# Designing a nanobody against a LysR family regulator

The target is a bacterial LysR family transcriptional regulator.

Target sequence: MRLRYIELFHAVLSTGSLTGAANLLNISQPAASKALQQAESHLGFPLFSRVRGRLQPTQQALLMRHHIDRIMQEMYDLQRLSANITRPE

Starting nanobody, numbered sequentially along the chain: QVQLQESGGGLVQAGGSLRLSCAVSGSVSKVLIMDWYRQAPGKQRELVASLLGNGVPNYADSVKGRFTITRDNAKNTVYLQMNSLKPEDTAVYYCHAFDYSYRNRPFGKFYWGQGTQVTVSS

This is the structural model for those sequences.
């Protein structure tokens, strides 16, 4: 499990598209698409599917959602702690 | 600061309906995902329904066809319409928001409501 897969998952959820996720992450759409494919290959199951042309998270992705959310929050907290350590007072 | 306040929980008989509301107040960034989670006693918190950034709803298999998530942008409120309720739906229901901050990549801020109890009697 790699942090960039978790970040990409949240970016697609946040924007509802690979194009929107690419813009949010400041990468090209082909790079975002390749990263999603790599994430799904690594996990052994799809994170998103198209249902009547609409991009939707899979049930497997929904089962993981709470844990993925917690990981994102902990990384945010760690980043903030690190910044405070370098700014004494 | 984002604050989430749930309401609409209560006791209802099996087959009945409830509508949960989650009012959002405070300062938010441009992108906010809104979700409903639930937690039954002795179980892990699970996602029930989510609105993607493009407004597309998604549901856990256990609630598909019975629950509907909607958003009222004018009132800054998210709703969960729960129909055909079953005893297994008994849980504390939590509103959850993810406020994706572009400046704090790859991370965002998460907010939880205090929860509202839903009890479905047989």
């Amino acid at each position: 499990m790699r942090l960039r897969y978790i970040e990409l998952f949240h970016a697609v959820l946040s924007t509802g598209s690979l194009t929107g996720a690419a813009n949010l992450l400041n990468i090209s759409q082909p790079a975002a698409s390749k990263a999603l494919q790599q994430a799904e290959s690594h996990l052994g199951f799809p994170l998103f599917s198209r249902v009547r042309g609409r991009l939707q998270p899979t049930q497997q992705a929904l089962l993981m959602r709470h844990h993925i959310d917690r990981i994102m929050q902990e990384m945010y907290d760690l980043q903030r702690l690190s910044a405070n350590i370098t700014r004494p007072e | 600061q984002v604050q989430l306040q749930e309401s609409g929980g209560g006791l209802v008989q099996a087959g009945g309906s409830l509508r949960l509301s989650c009012a959002v107040s405070g300062s938010v960034s441009k992108v906010l995902i809104m979700d409903w989670y639930r937690q039954a006693p002795g179980k892990q918190r699970e996602l029930v329904a989510s609105l993607l950034g493009n407004g597309v709803p998604n549901y856990a298999d256990s609630v598909k066809g019975r629950f509907t998530i909607t958003r009222d942008n004018a009132k800054n409120t998210v709703y969960l319409q729960m129909n055909s309720l079953k005893p297994e739906d008994t849980a504390v229901y939590y509103c959850h928001a993810f406020d994706y901050s572009y400046r704090n990549r790859p991370f965002g801020k998460f907010y939880w409501g205090q929860g509202t109890q839903v009890t479905v009697s047989s």

Every structure and every change in binding described here comes from computation, not from measurement.

## CDR3 and the target helices

Is the nanobody with N to G at position 104 and F to Y at position 107 a stronger binder?

Prediction: Yes, much stronger. In CDR3, F107 rests against target M72, M75, Y76 and Q79. Tyrosine keeps those contacts and adds a hydrogen bond to target E7, whose carboxylate suits a hydroxyl partner. G104 grazes target L24 and L25, where asparagine had no lasting contact, and binder P106 gains packing on target H10 and L24. Either change may contribute, and both are carried forward.

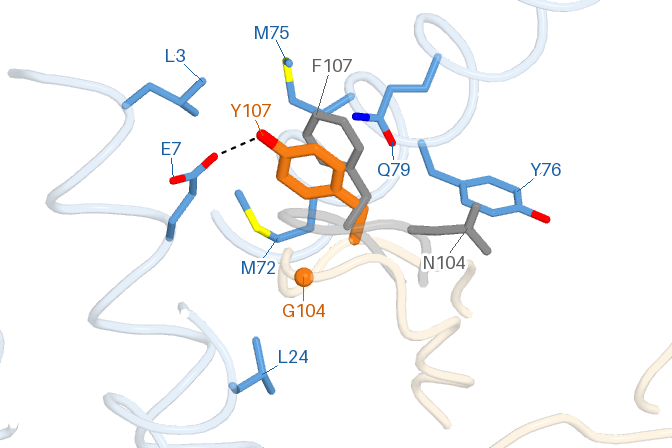
F to Y at position 107 and N to G at position 104, with old side chains gray, new ones orange, and target residues including E7, L24 and Y76 blue. Dashes in these pictures mark polar contacts in a single prediction; the text counts only contacts that most of the models share.

How do F to Y at position 98 and P to V at position 106 rate as changes to the best design so far?

Prediction: Neutral, most likely, so neither is kept. Y98 holds target H10 but leaves D69 and M72, while V106 retains only target E7 and L25 from proline's broad footprint. The salt bridge from binder R105 to target E7 also goes. New framework contacts with target H66 and D69 may compensate.

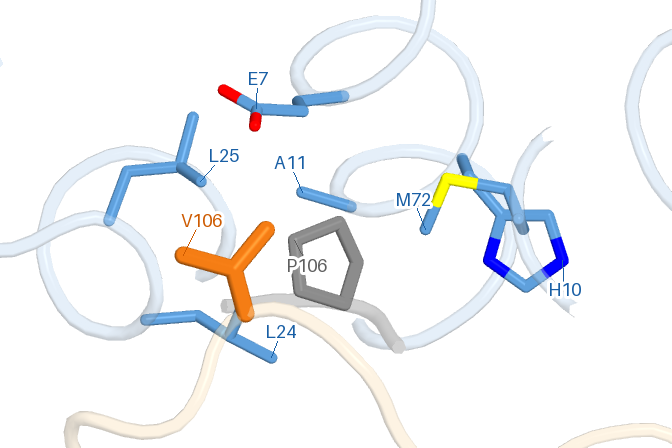
P to V at position 106, with target E7, H10 and L25.

Are L to I at position 32 and H to N at position 96 favourable or unfavourable for binding?

Prediction: Strongly unfavourable. Neither side chain at CDR1 position 32 steadily touches the target. At the base of CDR3, N96 loses histidine's faint contact with target R65 and D69, and some packing elsewhere in the loop disappears. These modest losses do not readily explain so large a drop.

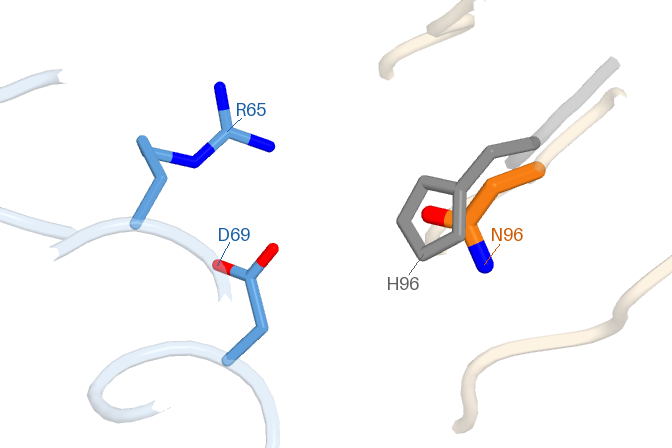
H to N at position 96, with target R65 and D69.

## CDR3 side chains and their CDR2 companions

With L to D at position 52, Y to D at position 100 and G to E at position 108, is binding tightened or loosened?

Prediction: Greatly loosened, by the look of it. Previously, binder L52 lay against target L13, Y100 against target L24, and G108 near target M72, Q73 and Y76. Carboxylates may be poorly tolerated beside these largely nonpolar surfaces, but the candidate cannot be placed reliably, so its contacts are unknown.

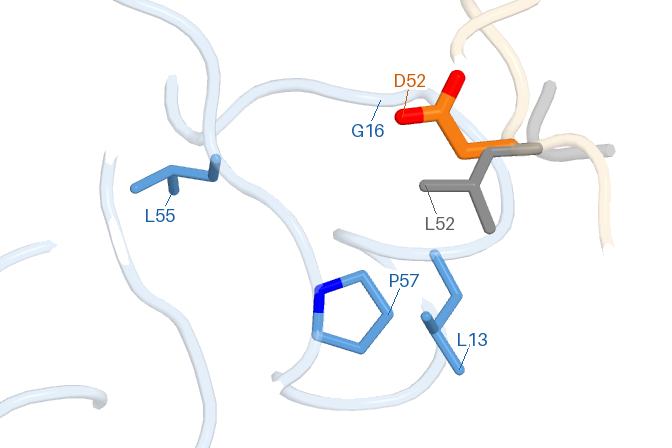
L to D at position 52, laid onto the earlier pose, with target L13 and P57.

Is the candidate with Y to S at position 107 and G to A at position 108 a stronger binder?

Prediction: No, it is far weaker. Serine gives up tyrosine's broad packing and its hydrogen bond to target E7, and only brushes target Y76. A108 also meets that residue, but a methyl group probably cannot replace a lost ring.

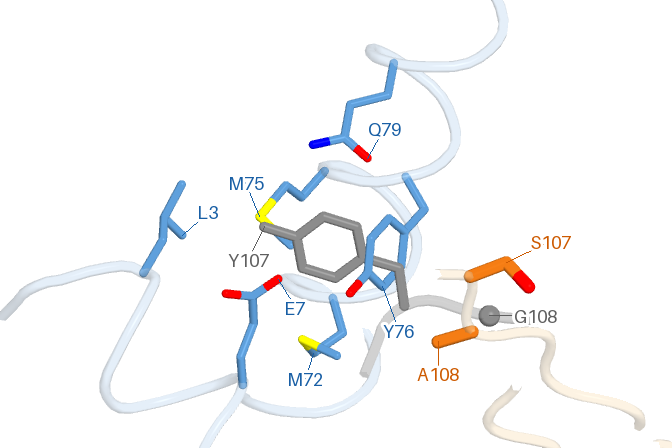
Y to S at position 107 and G to A at position 108, with target E7, M72 and Y76.

How would you rate F to N at position 98 with R to Q at position 105?

Prediction: Very harmful, most likely. N98 trades packing on target H10, D69 and M72 for a hydrogen bond to H10. Q105 bonds to target Q79 in place of arginine's salt bridge to target E7. The new polar contacts seem a poor exchange for ring packing and charge pairing together.

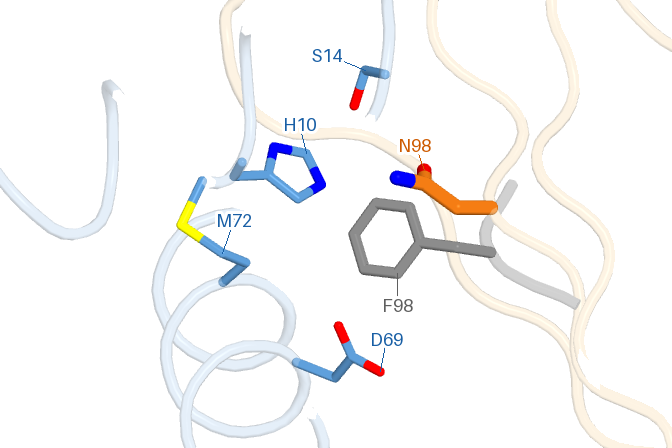
F to N at position 98, with target H10, D69 and M72.

Is N to A at position 58, paired with F to N at position 110, favourable or unfavourable?

Prediction: Favourable, and both join the best design so far. In CDR2, A58 touches target P57 as asparagine did. In CDR3, F110 lay on target D69, R70 and Q73, all polar. N110 keeps the backbone bond to Q73 and adds hydrogen bonds to that residue and the D69 backbone. An amide plausibly suits this patch better, though its effect is not isolated.

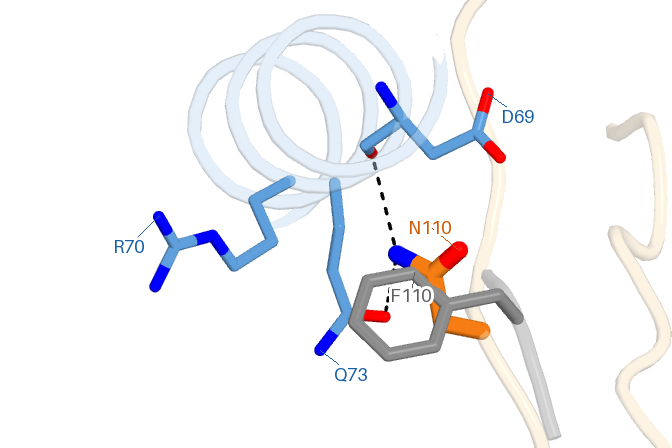
F to N at position 110, with target D69, R70 and Q73.

Do F to N at position 98 and Y to T at position 100 tighten or loosen binding?

Prediction: They appear to loosen it. N98 again bonds to target H10 while leaving D69 and M72, and position 100 shifts from target L24 to H10 and S14. Small polar groups probably cover this surface less well than rings.

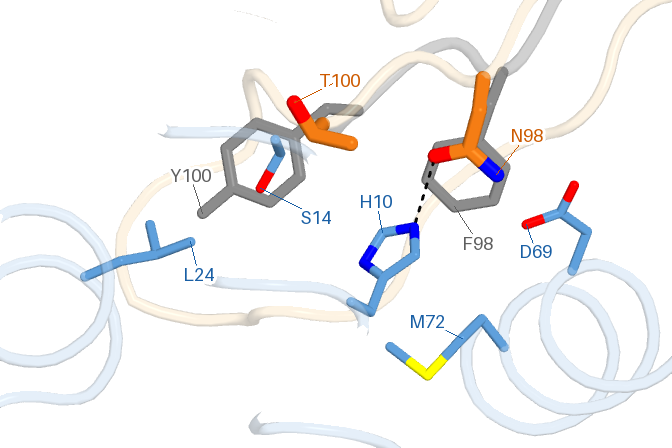
F to N at position 98 and Y to T at position 100, with target H10, S14, L24 and M72.

## Around target M75, Y76 and Q79

Do V to F at position 56 and Y to D at position 107 make a stronger binder?

Prediction: No, a weaker one. In CDR2, F56 leans on target R54, which valine only grazed. D107, however, loses all of tyrosine's contacts and just reaches target R80. A short acid seems ill suited to a site bordered by methionines and target E7.

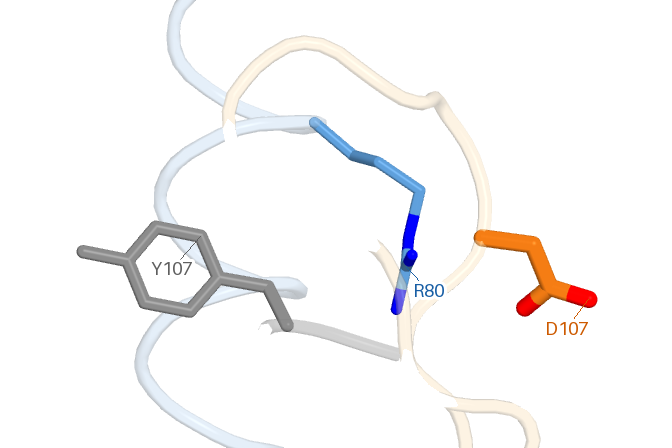
Y to D at position 107, with the earlier binder laid onto the new pose beside target R80.

How does F to Y at position 98 rate alongside Y to S at position 107?

Prediction: Harmful, most likely. Y98 preserves the packing on target H10, D69 and M72. S107 touches target M75 and Y76 and bonds to Q79, but no longer reaches E7 or M72. Serine is the likelier cause, although CDR2 contacts also shift.

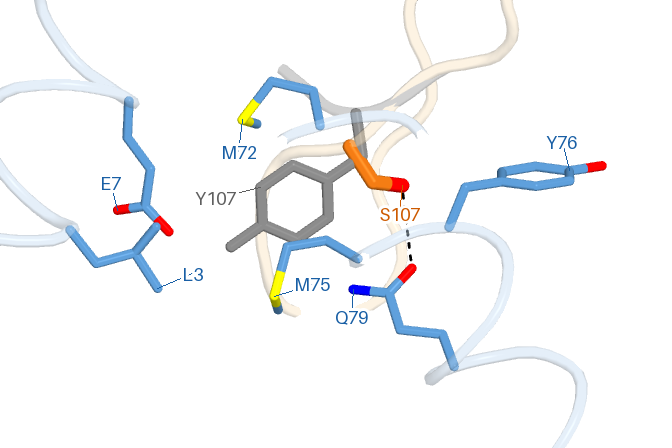
Y to S at position 107, with target E7, M75, Y76 and Q79.

Are Y to T at position 59 and Y to N at position 107 favourable or unfavourable?

Prediction: Unfavourable. CDR2 position 59 bonds to target Q59 through its backbone, and threonine preserves this. N107 touches target Y76 and makes a backbone bond to target R80, but loses tyrosine's other partners, again suggesting that the ring matters.

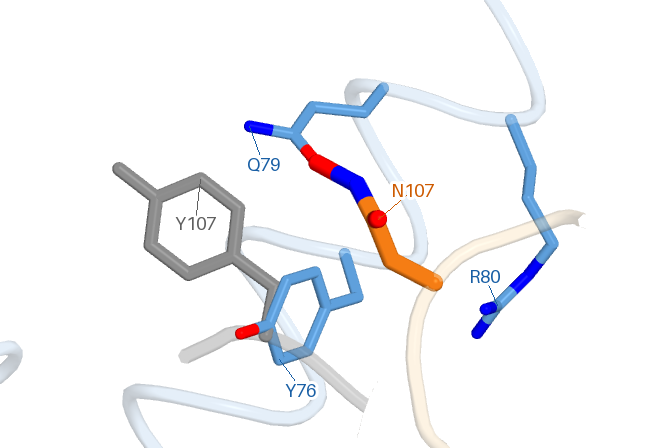
Y to N at position 107, with the earlier binder laid onto the new pose beside target Y76, Q79 and R80.

## CDR2 beside target L13 and P57

With L to S at position 52 and A to S at position 58, is binding tightened or loosened?

Prediction: Much loosened, it seems. L52 covered target L13 and P57, and A58 also met P57. Neither serine holds a contact, and the backbone bond between binder G53 and target L13 is lost. Small hydroxyl side chains probably offer this nonpolar patch too little.

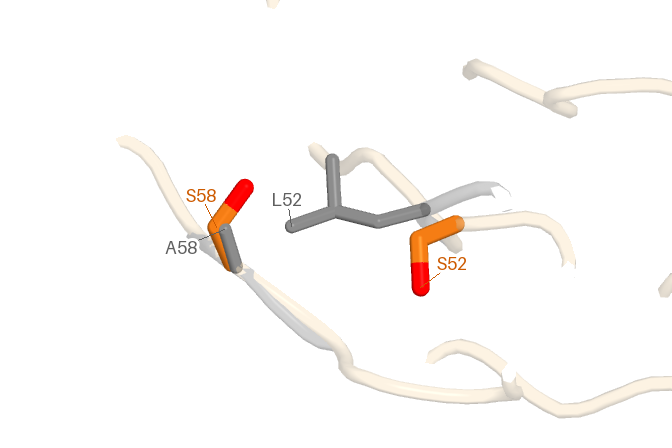
L to S at position 52 and A to S at position 58, with the earlier binder laid onto the new pose.

Is the candidate with L to Q at position 52, P to T at position 57 and D to A at position 99 a stronger binder?

Prediction: Yes, stronger, and all three changes are kept. Glutamine, though polar, appears long enough to preserve leucine's packing on target L13 and P57. Binder position 57 still only skims target Q56, and CDR3 position 99 still has no lasting contact. Elsewhere, binder N54 gains a backbone bond to target R54, and binder K109 a salt bridge to target D77. The benefit may be indirect and cannot be assigned to one change.

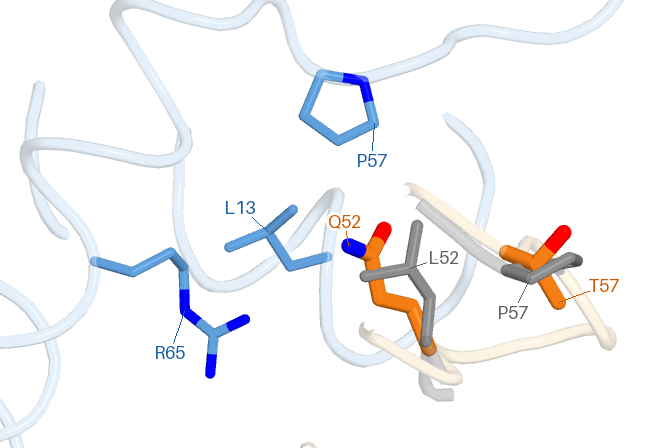
L to Q at position 52 and P to T at position 57, with target L13, P57 and R65.

## Loop glycines and CDR3 tyrosines

How would you rate G to E at position 55 with Y to V at position 100?

Prediction: Very harmful, most likely. In the best design so far, CDR2's G55 grazes target R54 and Y100 now rests on target Y76. Losing glycine's flexibility or tyrosine's ring could matter, but there is no dependable model of this complex to explain the result.

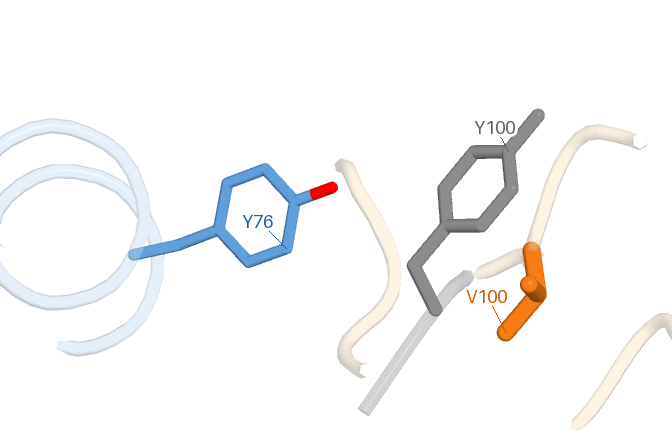
Y to V at position 100, laid onto the earlier pose, with target Y76.

Are G to S at position 53 and Y to F at position 100 favourable or unfavourable?

Prediction: Strongly unfavourable. S53 loses glycine's backbone bond to target L13 and only brushes S14, perhaps because this CDR2 turn needs a shape that glycine adopts easily. The ring at position 100 moves from target Y76 to L24, so either change could be responsible.

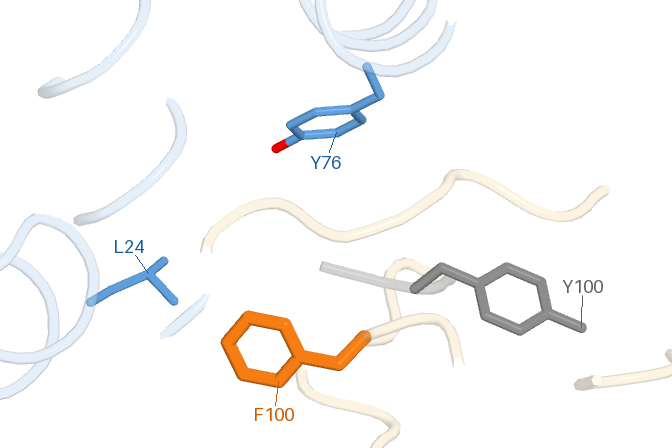
Y to F at position 100, with target L24 and Y76.

With Y to R at position 102 and G to A at position 108, is binding tightened or loosened?

Prediction: Loosened, by the look of it. R102 loses tyrosine's packing on target Q79 and finds no steady partner. A108, like glycine, makes only glancing contacts, while binder F98 and P106 both leave target M72. The added methyl may nudge the loop.

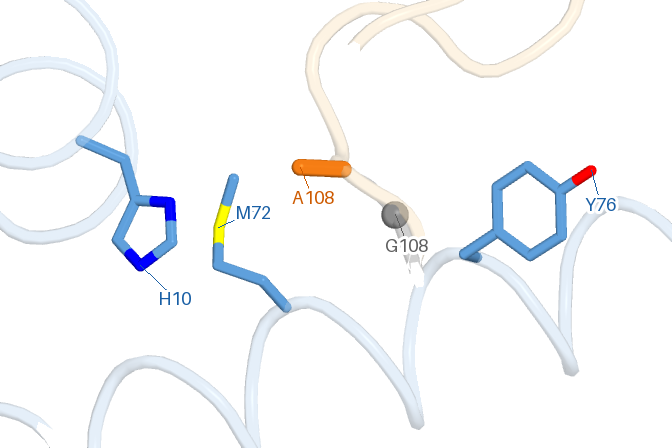
G to A at position 108, with target H10, M72 and Y76.

## The whole interface

The best design overall carries Q52, T57, A58, A99, G104, Y107 and N110. It is predicted to bind far better than the starting nanobody, and its interface is modelled with confidence.

Final sequence: QVQLQESGGGLVQAGGSLRLSCAVSGSVSKVLIMDWYRQAPGKQRELVASLQGNGVTAYADSVKGRFTITRDNAKNTVYLQMNSLKPEDTAVYYCHAFAYSYRGRPYGKNYWGQGTQVTVSS

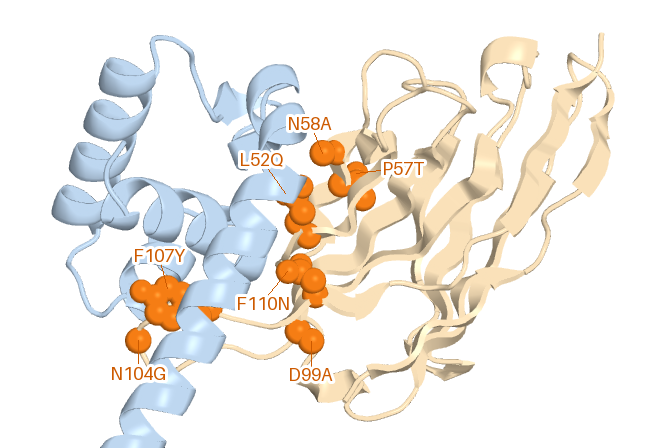
The final complex, with the target pale blue, the binder pale orange and the changed side chains as orange spheres.

In CDR3, the predictions favour tyrosine at 107, packing along the target helix from M72 to Q79 while bonding to target E7. They also favour a ring at 98 against target H10, an amide at 110 beside target D69 and Q73, and keeping the tyrosines at 100 and 102. Binder R105, K109 and D35 pair with the opposite charges of target E7, D77 and R65, respectively.

In CDR2, they favour a side chain at 52 long enough to span target L13 and P57, alanine at 58, and glycine at 53 for the backbone bond. They argue against short polar or acidic residues at 52, 98, 100 and 107, and against replacing the glycines at 53, 55 and 108. Because every candidate combines changes, each of these preferences is an inference.